# Designing a minibinder against an Imm63 family immunity protein

Our target was an Imm63 family immunity protein from Hyphomicrobiales.

Target sequence: MHSLLKNIEMAYIEYAAKWNQSDITFPFGTTPTGDGGRHIEISADGKMALVGTDRSLETTRQDTYSLNELLYWIFSAQAESRGWKYELAHRHPNEDPRRVVFSKALEEIGKLNPNWRERMKCEQEEILRKHPFNDGSRI

Starting binder: QFLKFMSIKEANQMYKYLKERIKEVQKINGSSDEEEIKEEIAEFLESYSPEMAKLFKKYYLGE

Structure prediction before any mutation:
């Protein structure tokens, strides 16, 4: 039933409004884009999936029955994009760029949901455990 | 896993950003060919997003 799609769209808009943006729309269509972008698929049993395609090939699929999980996937990606845009505008060339990016992404997602902030923090800590900050890196 | 890009346009912006940062290494080391720069970007992306690394390798390294 497509009422779940309306619920997803409304929940998205409510969270995204916390970033004080105008003209908020749900960013995913229901048909493949073919350009590396993603679309949403909703099964009759309520499973929601974000599906990436490249031309005619499915390249990624993440599915869940949880609206909170789906929204986290969407907003964590957007928070991280905000982090990269911020780092580009406030470059620290003698530092690992992840220092600024990770910090800004946590700030941005925390504006939406503090539980999501804590989750992202844990995910960043796991990345850093495997790949510690390296200010001598040439990226 | 972070879902970082909605489109190829955002991936292209990331490539430009990382390429400019790596050119700072070129100045320090003299010169590097384009393929070495791409390999360094791919290696960095593994520490950040394996799926972005896979996409980058496919589009920019011919894999």

Every structure and outcome here was computed, and none was measured.

## The face around target W84 and the binder's opening loop

We began with Y48K, in the binder's second helix, where the tyrosine hydrogen-bonded to target E80 and W84 and rested against W84, R98 and F102. The predicted verdict was detrimental, and the starting design remained the incumbent. The candidate could not be placed reliably. Lysine probably could not replace a ring that offered both broad packing and a hydroxyl.

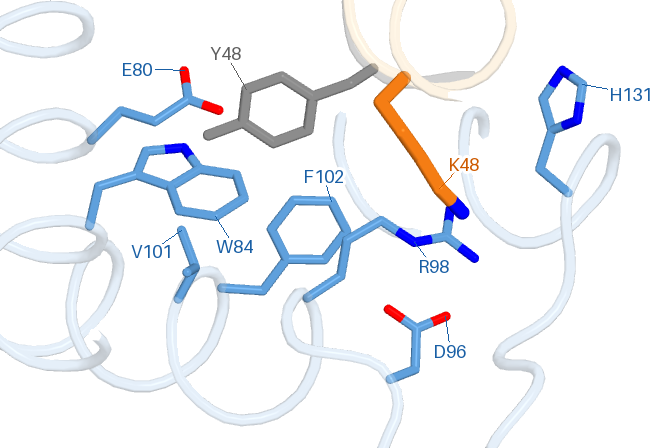
Y48K near target E80, W84, R98 and F102, overlaid on the earlier pose, with the old side chain gray, the new one orange and target residues blue. In every panel, a dashed line is a polar contact in that particular model; only those that persist from model to model count as bonds in the text.

Next came S7G in the opening loop with E46R in the second helix, where the originals grazed target G37 and H131, respectively. The binder bearing both underperformed the incumbent in prediction, and its placement was uncertain. Added flexibility or the charge reversal could have been responsible.

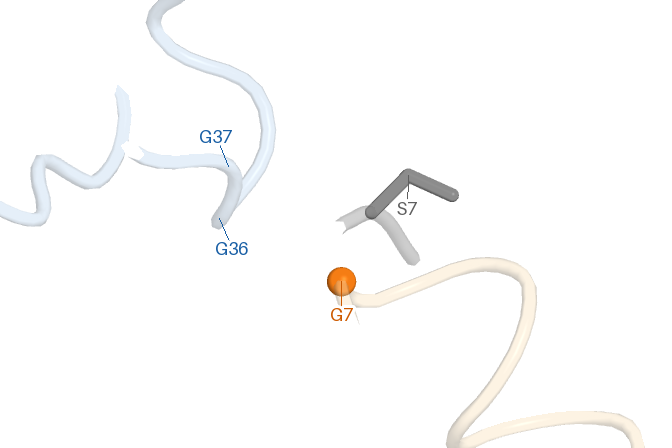
S7G near target G36 and G37, overlaid on the earlier pose.

R21L changed a busy residue in the first helix. The arginine formed a salt bridge with target E87, hydrogen-bonded to the I139 backbone and lay against P97, I139 and the similarly charged R91. With leucine, the binder was predicted to grip worse. No dependable pose emerged, plausibly because leucine can make neither polar bond.

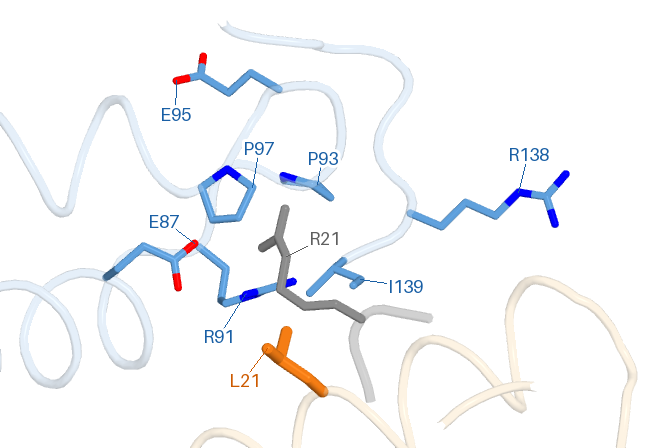
R21L among target E87, R91, P97 and I139.

One turn earlier we had Y17H, replacing a tyrosine that leaned on target W84 and L88 and hydrogen-bonded to E87. Predicted affinity was lower than the incumbent's, with no trustworthy arrangement of the pair. The smaller, more polar ring may have covered that surface poorly.

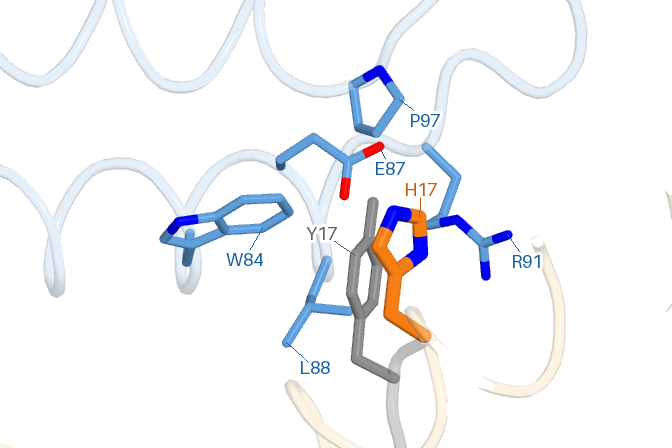
Y17H beside target W84, E87 and L88.

S7H came with L18Y in the first helix. The serine brushed target G37, and the leucine skimmed W84 and I139. The substitutions undermined the modelled interaction, leaving the pose unresolved. Both added bulk, so crowding was possible at either site.

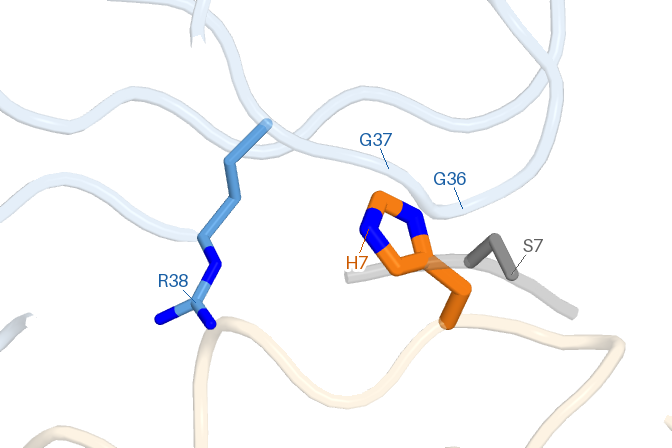
S7H near target G36, G37 and R38, overlaid on the earlier pose.

Q1H altered the binder's first residue, which just reached target Q62, while Y17V removed the ring lying on W84 and L88 and bonding to E87. Put simply, this binder was expected to stick less tightly. It found no convincing pose. The earlier histidine result made position 17 the likelier cause, though this pair could not establish that.

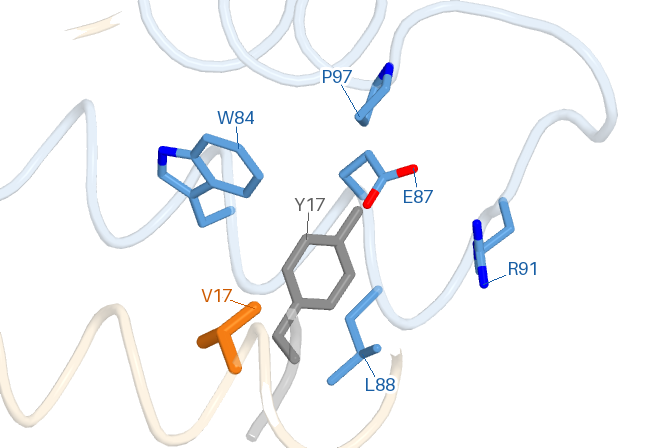
Y17V beside target W84, E87 and L88.

R21Y put a ring in place of the arginine that bonded to target E87 and the I139 backbone. The computed verdict was detrimental, again without a reliable pose. Since neither leucine nor tyrosine served, the site probably needed arginine's charge and reach.

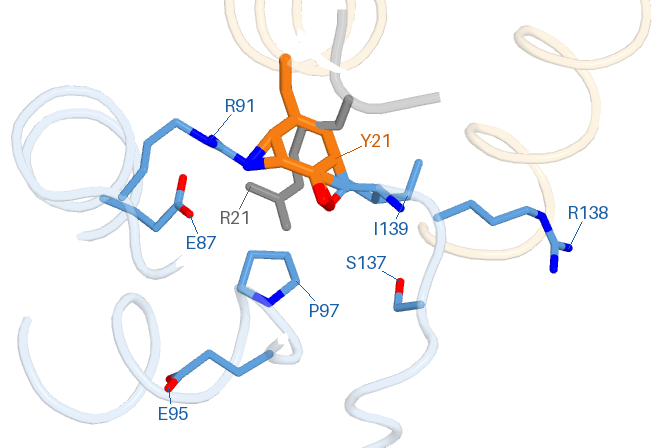
R21Y among target E87, R91, P97 and I139.

## Around the rim of the interface

I22V and S47A trimmed one residue in each of the first two helices, where isoleucine met target I139 and serine met H131. This candidate was predicted to perform like the incumbent, which stayed. Valine only grazed I139, while alanine kept the H131 contact and hydrogen-bonded to R98 through its backbone. The lost methyl and hydroxyl seemed dispensable, at least together.

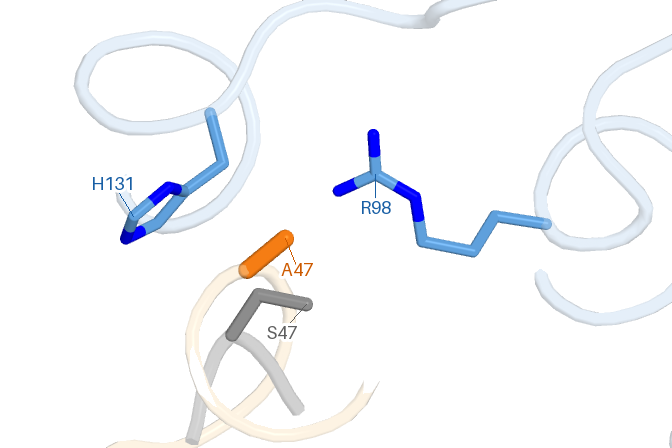
S47A beside target R98 and H131.

I8V and M14P both fell in the first helix, where the originals touched target G36 and W84, respectively. With this pair, the modelled grip was worse and the pose doubtful. Proline disrupts helical hydrogen bonding, making it the natural suspect, but neither change was tested alone.

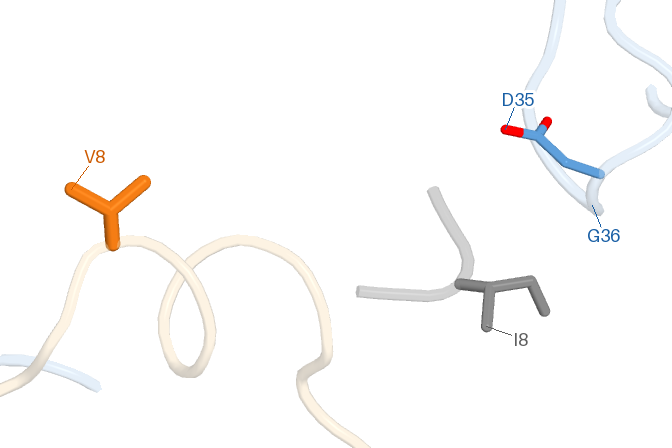
I8V near target D35 and G36, overlaid on the earlier pose.

F5R changed a loop residue whose backbone hydrogen-bonded to target R38. Predicted affinity was similar, so we kept the incumbent. The arginine settled against target Q62 instead, suggesting a loop that could trade one contact for another.

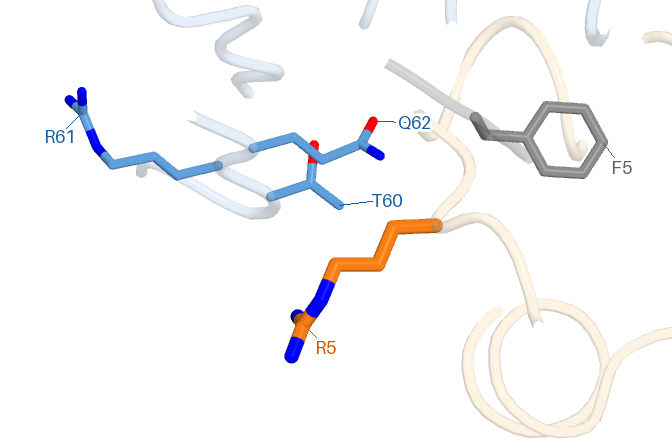
F5R near target T60, R61 and Q62, with the old binder overlaid on the new pose.

E24Q removed the charge from a first-helix glutamate that formed a salt bridge with target R91. The predicted interaction was undisturbed, and the incumbent stood. Glutamine still lay against R91, so the charge pairing apparently contributed little.

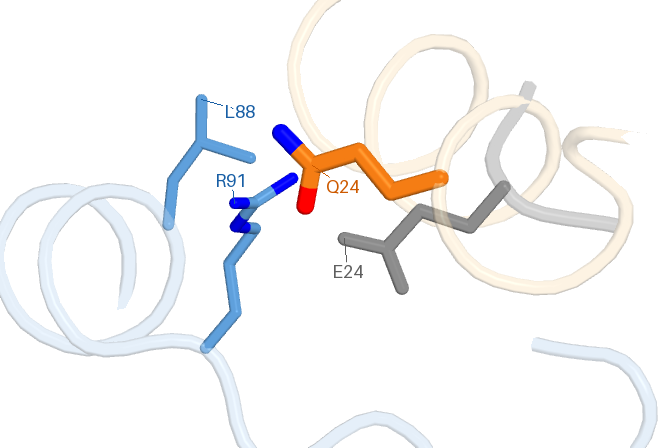
E24Q beside target L88 and R91, with the old binder overlaid on the new pose.

M14I exchanged the methionine resting on target W84 for a branched side chain. In short, the binder was expected to stick just as before, and the change was not kept. Isoleucine also sat on W84, and binder E24 gained packing against target R91. Either hydrophobic residue seemed adequate for the tryptophan.

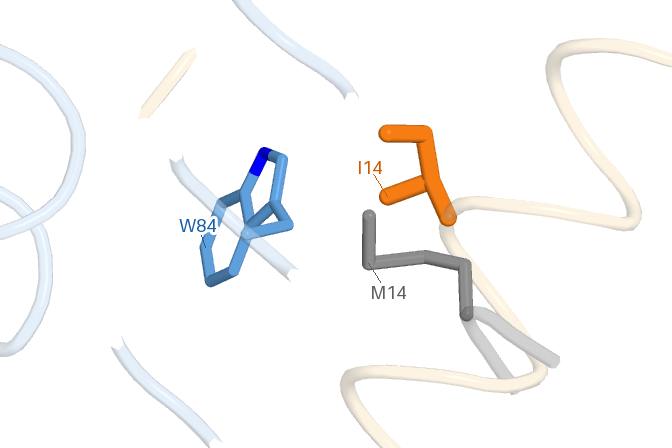
M14I beside target W84.

E51Q neutralized a third-helix residue with no consistent target contact. The prediction judged it inconsequential, leaving the incumbent in place. Glutamine brushed target T60, and binder I8 lost its contact with target G36, both apparently minor shifts.

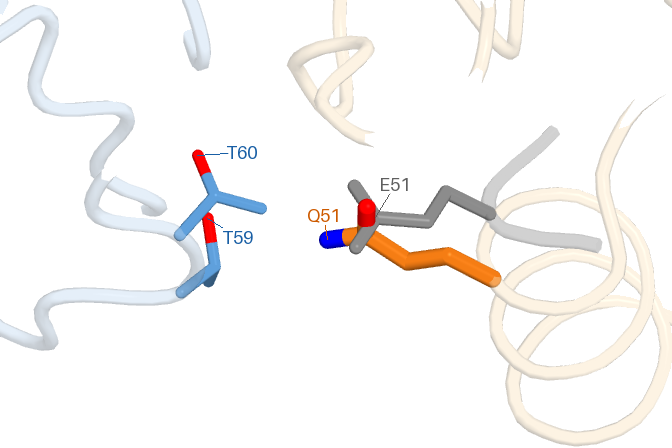
E51Q near target T59 and T60.

S7V changed only the loop serine that grazed target G37. The binder bearing it underperformed the incumbent in the model and lacked a credible pose. So faint a contact did not explain this. All three candidates lacking S7 had fared worse, perhaps because serine helped start the first helix, though only this one isolated the position.

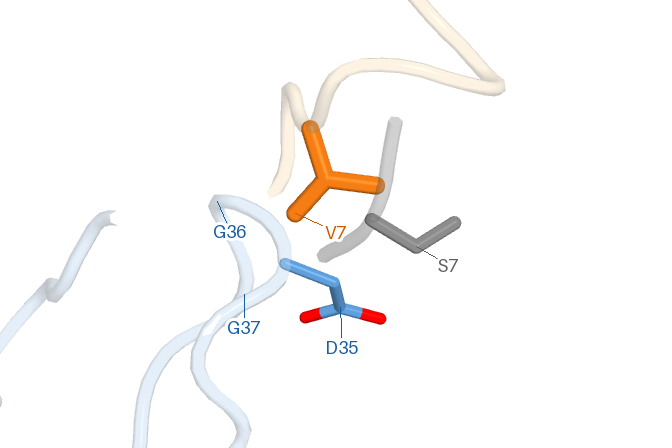
S7V near target D35, G36 and G37, overlaid on the earlier pose.

## The target's tail and its strand around T60

E40F placed an aromatic ring in the second helix, where glutamate had skimmed target I139. With it, the predicted grip was worse, and the binder could not be positioned with confidence. The ring may have been too bulky there, but the contacts gave no clear explanation.

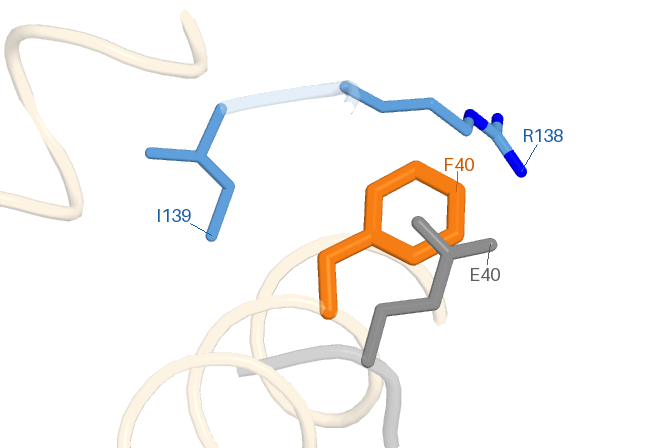
E40F near target R138 and I139.

Q26R lengthened and charged a first-helix residue that had no lasting contact with the target. Predicted affinity was far higher, and this candidate became the incumbent. The arginine lay along target R138 and hydrogen-bonded to its backbone, despite their like charges. Elsewhere, binder F5 gained packing on target R38, L50 and V51, while binder I8 lost target G36 and binder Y59 lost its hydrogen bond to target D54. Securing the target's tail probably helped, although the distant rearrangement may also have contributed.

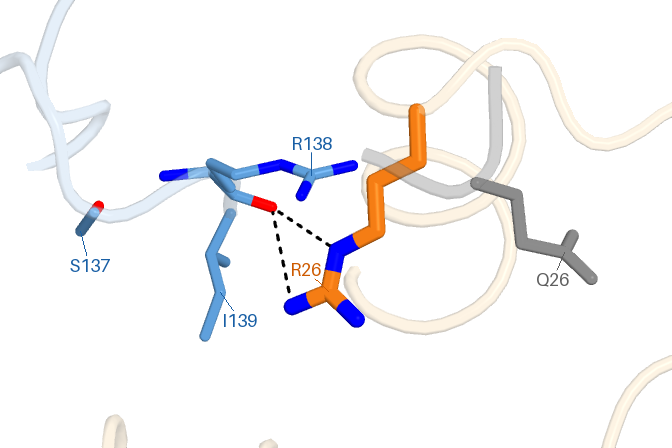
Q26R beside target S137, R138 and I139.

On that background came F5L and M6S in the opening loop. The phenylalanine now touched target R38, L50, V51, T60, R61 and Q62, with a backbone hydrogen bond to Q62, and the methionine's backbone bonded to T60. Together the substitutions reinforced the predicted interaction, giving us a new incumbent. Leucine touched only R61 and Q62, serine kept the T60 bond, and binder L55 gained packing on target T60. Smaller side chains may have let the binder seat more comfortably, but neither could take the credit alone.

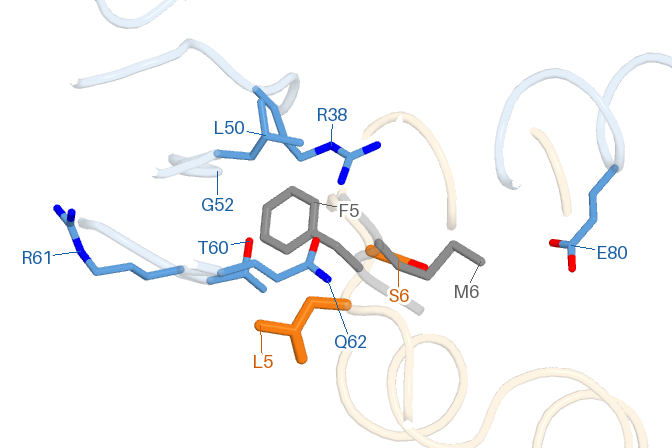
F5L and M6S near target R38, L50, T60, R61 and Q62.

F2N and K4R changed the same loop, where the phenylalanine now grazed target E123 and the lysine formed a salt bridge with E80. Simply put, this binder was predicted to hold as before, so neither was carried forward. Asparagine touched target E69 and bonded to R119 through its backbone, while arginine paired with both E80 and E123. These extra bonds brought no evident gain, perhaps because water competes well for such partners.

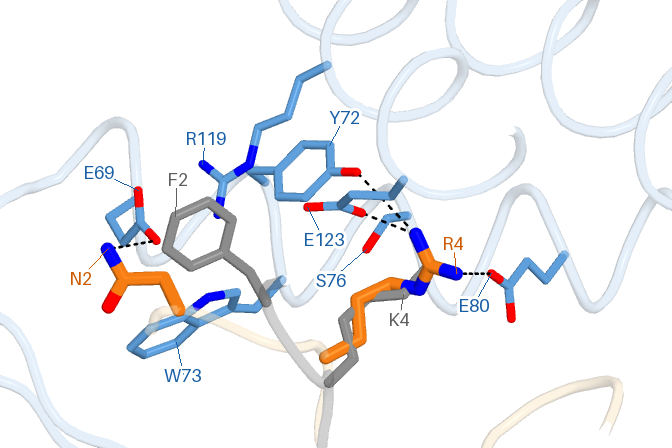
F2N and K4R near target E69, E80, R119 and E123.

L3N in the loop came with E40I in the second helix, replacing residues that just reached target Q62 and I139, respectively. The computed verdict was inconsequential, and the incumbent stayed. Asparagine still brushed Q62, while isoleucine rested on R138 and I139. Binder R26 gained hydrogen bonds to the target backbone at S137 and I139, but binder R21 and V25 lost packing on target E87 and R138, respectively. Gains and losses may have cancelled.

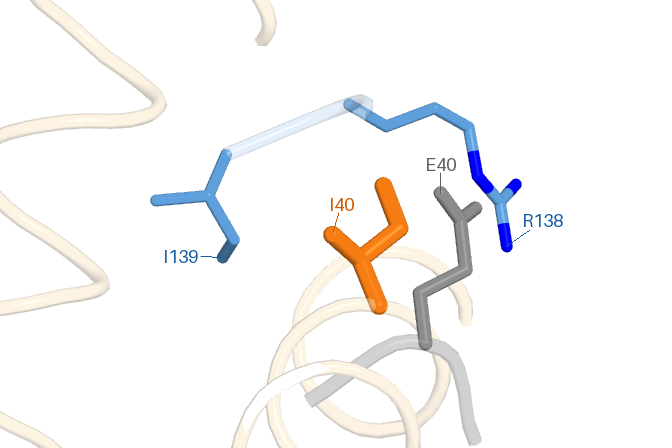
E40I beside target R138 and I139.

## What this target wants from a binder

The best design carried Q26R, F5L and M6S. It was predicted to bind far better than the start, with a confidently modelled interface.

Final binder: QFLKLSSIKEANQMYKYLKERIKEVRKINGSSDEEEIKEEIAEFLESYSPEMAKLFKKYYLGE

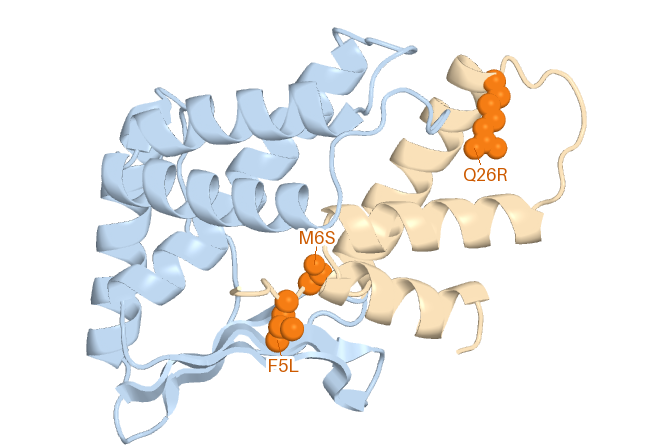
The final complex, with the target pale blue, the binder pale orange and side chains that differ from the start as orange spheres.

The predictions favored a hydrophobic cover for target W84, supplied by binder M14, Y17, L18, F44 and Y48. They favored keeping tyrosine at 17 and 48, the latter hydrogen-bonding to target E80 and W84, while position 14 accepted methionine or isoleucine.

They also favored two arginines on the binder's first helix. R21 paired with target E87 and bonded to the backbone of H92, E95 and I139, while R26, which brought the largest predicted gain, reached the backbone of target R138. A nearby positive charge did not rule out either one.

In the opening loop, the predictions favored leucine and serine together at 5 and 6, beside target T60 to Q62, and keeping S7. Just beyond, binder K9 and E10 formed salt bridges with target D35 and R38, though neither was varied. Binder positions 24 and 51 tolerated losing their charge.

The changes to avoid, by these predictions, were replacing binder S7, Y17, R21 or Y48, putting phenylalanine at 40 and, less certainly, putting proline inside the first helix. Extra contacts at the rim were not enough on their own to improve predicted binding.